# Side-chain substitutions at an antibody interface

The starting design was an antibody Fv modelled against a Methanomicrobiaceae protein containing a nitrile hydratase alpha/thiocyanate hydrolase gamma domain.

Target sequence: MTDQKYQSGMMKTVEAILDDARNRSMENLERDLTGLGFVQIGADPAAVAMEHRGEELYLEMELDDAGVVHSYILIPFEEKKQKQERFRW

Starting design: VH: QVQLVQSGAEVKKPGASVKVSCKASGYTFDDARAHWVRQAPGQGLEWMGRILVLLGVTKYAPRLQDRVTMTRDTSTSTVYMELSSLRSEDTAVYYCARQDLEKTEDGKLPFYWGQGTTVTVSS VL: DVVMTQSPLSLPVTLGQPASISCKSSQSLLYRDGDTYLNWFQQRPGQSPRRLIYKVSNRDSGVPDRFSGSGSGTDFTLKISRVEAEDVGVYYCMQTLKTRSTFGQGTRLEIK

Antibody residues are labelled heavy or light and numbered sequentially along each chain, not by an antibody convention; unlabelled residues belong to the target. The heavy chain lay across the target's strands and reached the helix bearing K80, Q84 and F87, while the light chain gathered around the loop at P45. All structures and effects on binding described here were computed by a predictive model, not measured in a laboratory. Each variant was compared with its parent, the best design up to that point.

## Trial 1: Heavy 109 and light 96

The substitutions were L to F at heavy position 109 and T to R at light position 96. The leucine had rested against A43, and the threonine had grazed D44 and P45. As a result of the pair, predicted affinity increased, and both were carried forward.

Light R96 formed a salt bridge with D44, and light T99 gained a hydrogen bond to D65, while heavy F109 made no lasting contact. Charge pairing may have helped, but neither substitution was tested alone.

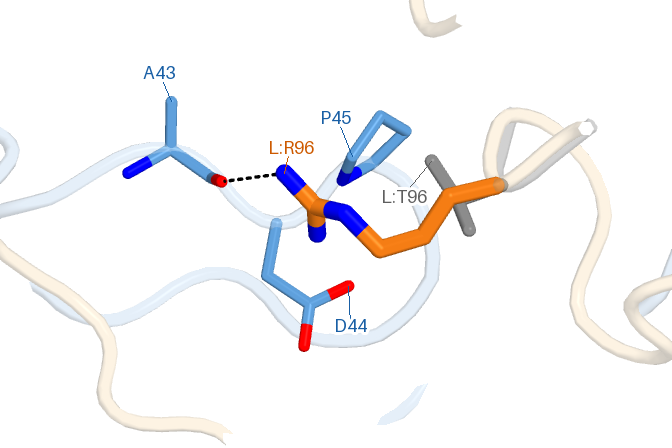
T to R at light position 96 near D44, with the old side chain gray, the new one orange and target residues blue. Dashes in these pictures mark polar contacts in a single prediction; the discussion ignores those that don't recur across predictions.

## Trial 2: Heavy 54

L to R at heavy position 54 replaced a leucine lying against Y58 and K83. With arginine in place, the target was predicted to be engaged far worse than by the parent. The antibody could not be placed reliably, so a positive charge near K83 and lost nonpolar packing were only possible explanations.

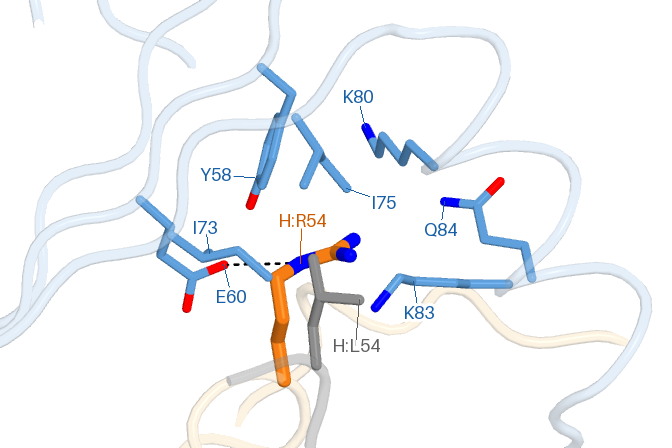
L to R at heavy position 54, with Y58, K80 and K83.

## Trial 3: Heavy 52

L to R at heavy position 52 altered a contact with A47 and E62. Compared with the parent, the variant showed essentially no change in predicted affinity and was set aside. The arginine formed a salt bridge with E60, but heavy D31 lost its bridge to K80, perhaps cancelling the gain.

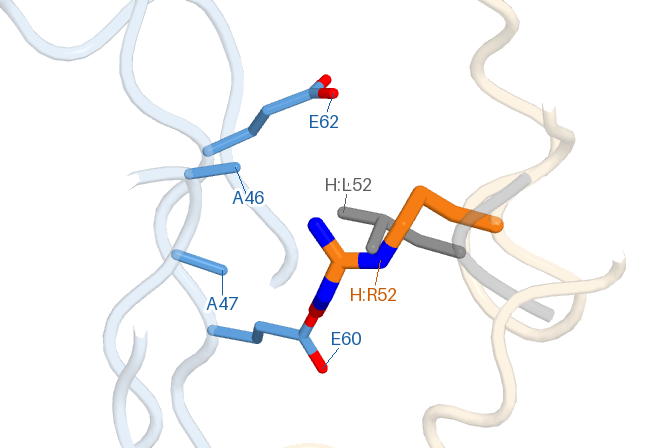
L to R at heavy position 52, with A47, E60 and E62.

## Trial 4: Heavy 55 and 101

L to F at heavy position 55 accompanied L to V at heavy position 101. The first leucine had touched Y72 and I73; the second had skimmed G42, A43, D44 and A49. Against the parent, this variant roughly tied on predicted affinity and was not kept.

The phenylalanine met Y58, I73 and I75, while the valine made only faint contact. Heavy L54 lost Y58, suggesting that packing had merely been redistributed.

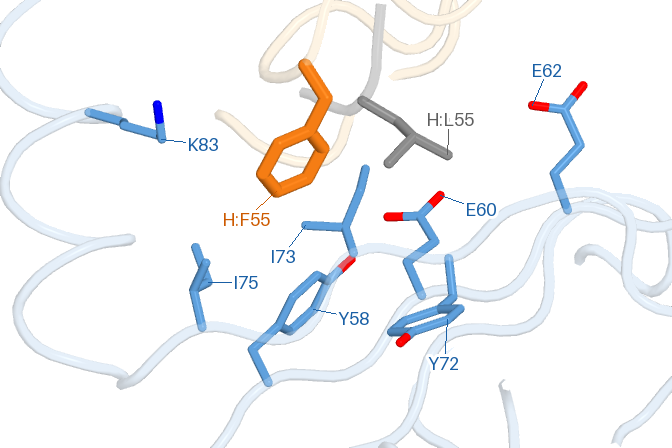
L to F at heavy position 55, with Y58, I73 and I75.

## Trial 5: Heavy 31

D to F at heavy position 31 replaced an aspartate paired with K80. Following this substitution, the antibody was predicted to bind far more strongly and became the parent.

The ring settled against I41, A49 and Y58, and heavy L101 gained contact with A47. Covering this nonpolar patch probably outweighed the lost salt bridges, which often contribute little when exposed to water.

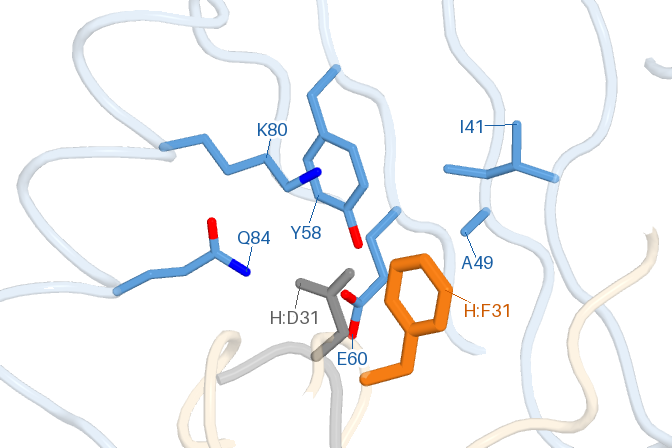
D to F at heavy position 31, with I41, A49, Y58 and K80.

## Trial 6: Heavy 55 and 103

This trial combined L to I at heavy position 55 with K to E at heavy position 103. The leucine had contacted E60, Y72 and I73, and the lysine had brushed I41 and G42. As a result of these substitutions, predicted affinity fell sharply, and the parent stood.

The isoleucine lost Y72, and the glutamate found no stable partner. Branching near the backbone may have spoiled the fit, or added negative charge may have suited this acidic surface poorly.

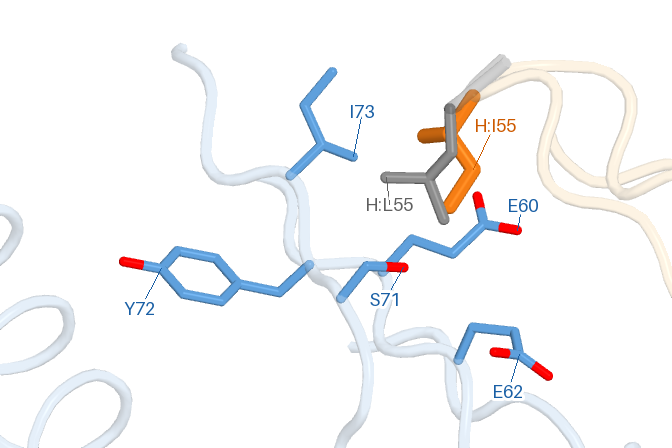
L to I at heavy position 55, with E60, Y72 and I73.

## Trial 7: Heavy 97

A to I at heavy position 97 enlarged a residue that had scarcely reached W89. With isoleucine in place, modelled engagement was far poorer than the parent's. The new side chain had no persistent target contact, so the interface did not explain the loss; crowding at the base of its loop was one possibility.

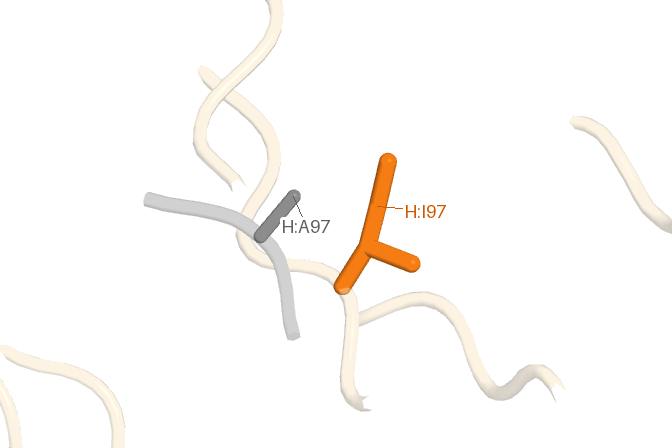
A to I at heavy position 97, with no target residue near enough to draw.

## Trial 8: Heavy 101

L to W at heavy position 101 replaced a leucine lying along G42, A43, D44 and A47. Relative to the parent, predicted affinity was about unchanged, and leucine was retained. The tryptophan touched only G42 and A43, and heavy F31 lost Y58, so the extra bulk apparently added no useful packing.

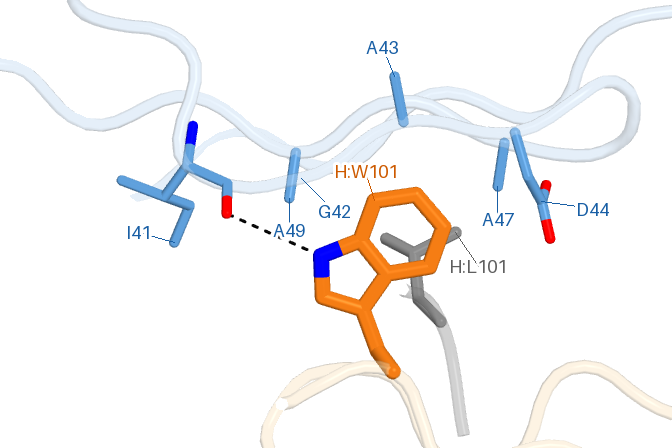
L to W at heavy position 101, with G42, A43, D44 and A47.

## Trial 9: Light 37 and 99

Y to F at light position 37 was paired with T to F at light position 99. The tyrosine had leaned on P45, and the threonine had hydrogen-bonded to D65 through both backbone and side chain. Against the parent, the variant lost heavily on predicted affinity.

Light F37 still touched P45, while light F99 spread over P45, A46, L63, D64 and D65 without the hydrogen bonds. Packing may have been a poor replacement for those bonds, although the missing tyrosine hydroxyl could also have mattered.

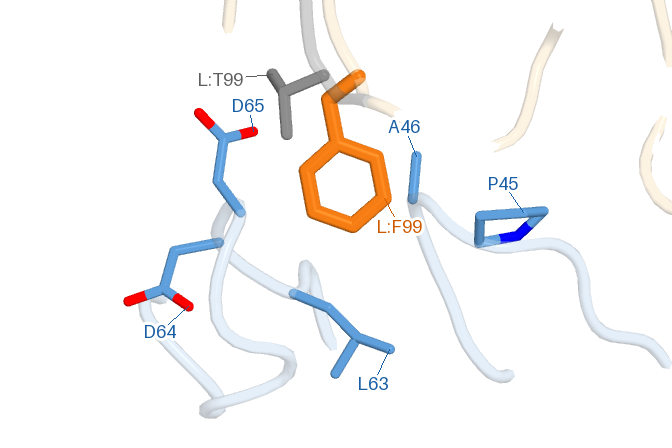
T to F at light position 99, with P45, A46 and D65.

## Trial 10: Heavy 55, 102 and 103

The heavy chain received L to V at position 55, E to W at position 102 and K to N at position 103. The leucine had touched E60, Y72 and I73, the glutamate had shared a backbone hydrogen bond with A43, and the lysine had grazed I41 and G42. Following these substitutions, the antibody was predicted to bind far more weakly.

The valine kept only I73, the other new residues made glancing contacts, and the backbone bond disappeared. As in trial 6, a beta-branched residue at heavy 55 was a suspect, but both trials also removed heavy K103.

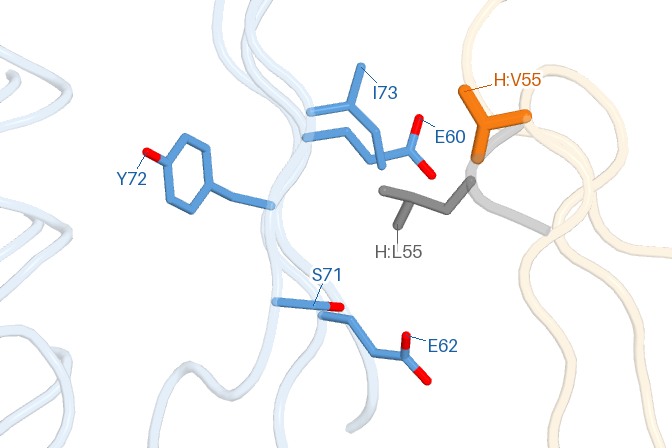
L to V at heavy position 55, with E60, Y72 and I73.

## Trial 11: Heavy 33 and 101

R to Y at heavy position 33 joined L to W at heavy position 101. The arginine had formed a salt bridge with D44, and the leucine had covered G42 through D44 and A47. With the pair introduced, predicted affinity roughly held, and neither was adopted.

The tyrosine hydrogen-bonded to D44, while the tryptophan extended to V48, A49 and E60. These contacts may have compensated for the missing salt bridge.

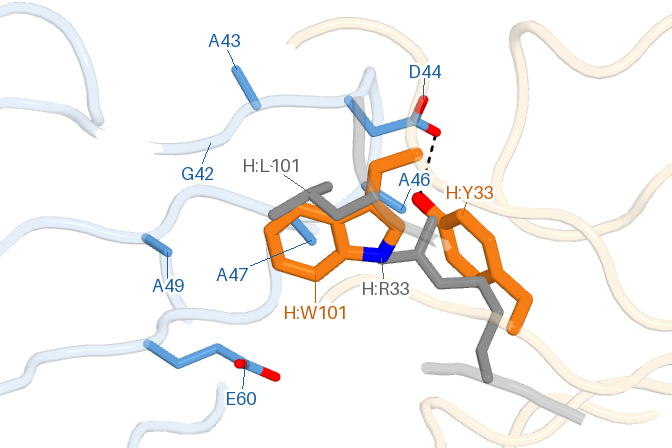
R to Y at heavy position 33 and L to W at heavy position 101, with D44, A47 and E60.

## Trial 12: Heavy 31

F to L at heavy position 31 exchanged the ring touching I41, A49 and Y58 for a smaller nonpolar group. With leucine in place, the target was predicted to be engaged far worse than by the parent. Only the Y58 contact survived, suggesting that the patch required the ring's reach as well as its hydrophobicity.

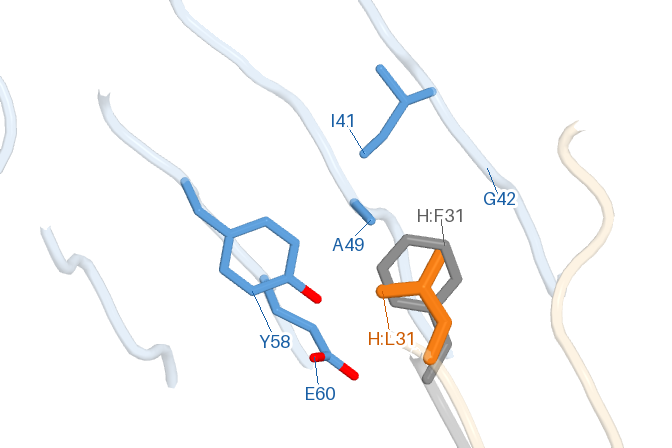
F to L at heavy position 31, with I41, A49 and Y58.

## Trial 13: Heavy 101, light 31 and light 37

The substitutions were L to V at heavy position 101, Y to A at light position 31 and Y to G at light position 37. The leucine had contacted G42 through D44 and A47, and both tyrosines had pressed against P45. Compared with the parent, the variant showed a large loss of predicted affinity.

The valine gave up A47, and neither small light-chain residue held P45. Because valine had been tolerated in trial 4, removing the rings around the proline seemed the likelier cause, though it was not isolated.

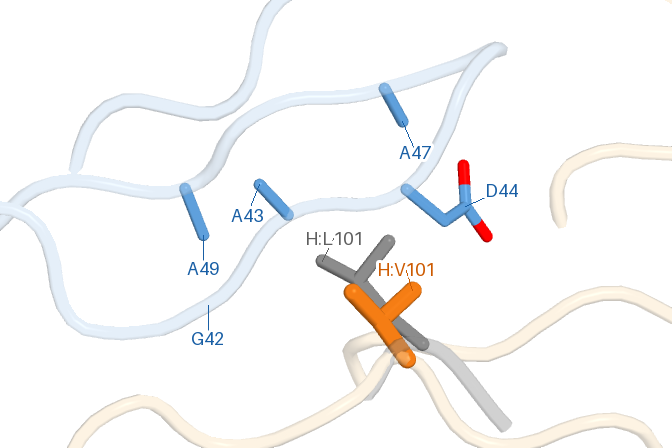
L to V at heavy position 101, with G42, A43, D44 and A47.

## Trial 14: Heavy 28 and 32

T to P at heavy position 28 came with A to L at heavy position 32. The threonine had rested on R88, and the alanine had just reached W89. Against the parent, the variant about tied on predicted affinity and was dropped. The proline touched Q84 and R88 and the leucine met F87, but this added packing near the target's end apparently offered little.

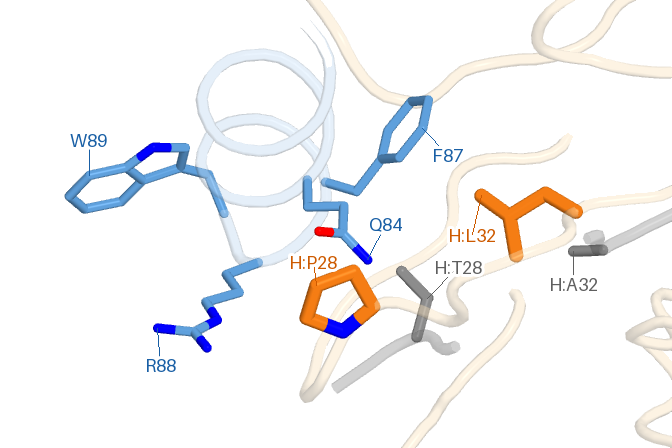
T to P at heavy position 28 and A to L at heavy position 32, with Q84, F87 and R88.

## Trial 15: Heavy 32 and 101

A to F at heavy position 32 was combined with L to Y at heavy position 101. The alanine had brushed W89, and the leucine had lain along G42 through D44 and A47. Following these substitutions, modelled binding was about as strong as before, and the parent remained.

The phenylalanine reached E60, and the tyrosine covered G42, A43 and A47 through A49. Heavy F31 lost Y58, possibly offsetting those additions.

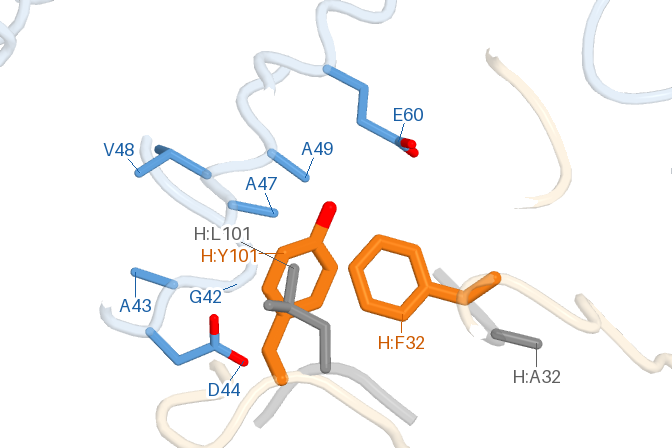
A to F at heavy position 32 and L to Y at heavy position 101, with A43, V48 and E60.

## Trial 16: Heavy 53, heavy 102 and light 96

This trial made V to L at heavy position 53, E to R at heavy position 102 and R to T at light position 96. The valine had touched F87 and W89, the glutamate's backbone had bonded to A43, and the light-chain arginine had paired with D44. As a result of the three substitutions, predicted affinity increased, and all were kept.

The pose shifted, bringing heavy F31 onto G42, A47 and V48 and away from Y58. Heavy R102 lay against I41 and formed a salt bridge with E51, despite the nearby positive charge of K80. Heavy L53 had no lasting contact, and light T96 only grazed P45. The charge reversal plausibly helped, but its share could not be separated from the others.

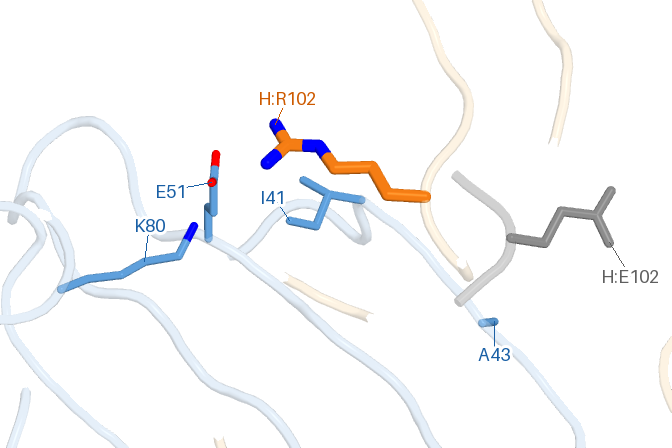
E to R at heavy position 102, with I41, E51 and K80.

## The final design and what the target favored

The trial 16 variant was the best overall, with a confidently modelled interface and far better predicted binding than the start. It carried heavy F31, L53, R102 and F109, while the light chain had returned to its starting sequence.

Final design: VH: QVQLVQSGAEVKKPGASVKVSCKASGYTFDFARAHWVRQAPGQGLEWMGRILLLLGVTKYAPRLQDRVTMTRDTSTSTVYMELSSLRSEDTAVYYCARQDLRKTEDGKFPFYWGQGTTVTVSS VL: DVVMTQSPLSLPVTLGQPASISCKSSQSLLYRDGDTYLNWFQQRPGQSPRRLIYKVSNRDSGVPDRFSGSGSGTDFTLKISRVEAEDVGVYYCMQTLKTRSTFGQGTRLEIK

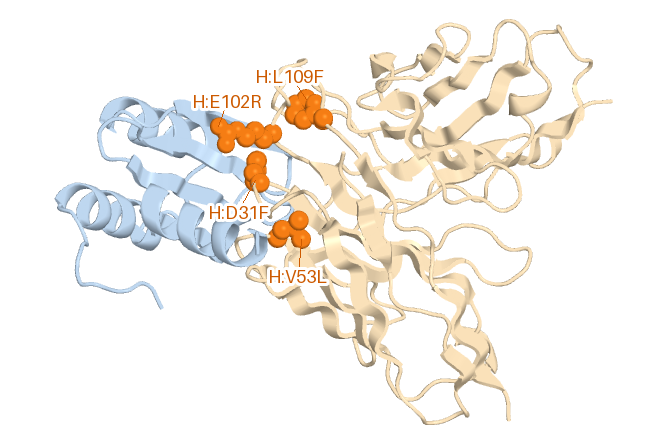
The final complex, with the target pale blue, the antibody pale orange and side chains differing from the start as orange spheres.

The predictions most clearly favored phenylalanine at heavy 31, covering the nonpolar strand surface around A49, where aspartate and leucine both fared far worse. The best design surrounded it with arginines at heavy 33, 50 and 102, facing D44, E62 and E51 respectively. It also kept leucines at heavy 54 and 55 against Y58 and I73, tyrosines at light 31 and 37 against P45, and light T99 hydrogen-bonded to D65. Heavy 101 accepted several hydrophobic or aromatic residues without improvement, and the salt bridge from light 96 was dispensable in the final pose.

The predictions disfavored arginine at heavy 54 and isoleucine at heavy 97. On the less certain evidence of combined substitutions, they also argued against beta-branched residues at heavy 55, replacing heavy K103, a bulky ring at light 99, and stripping away the aromatic side chains around P45.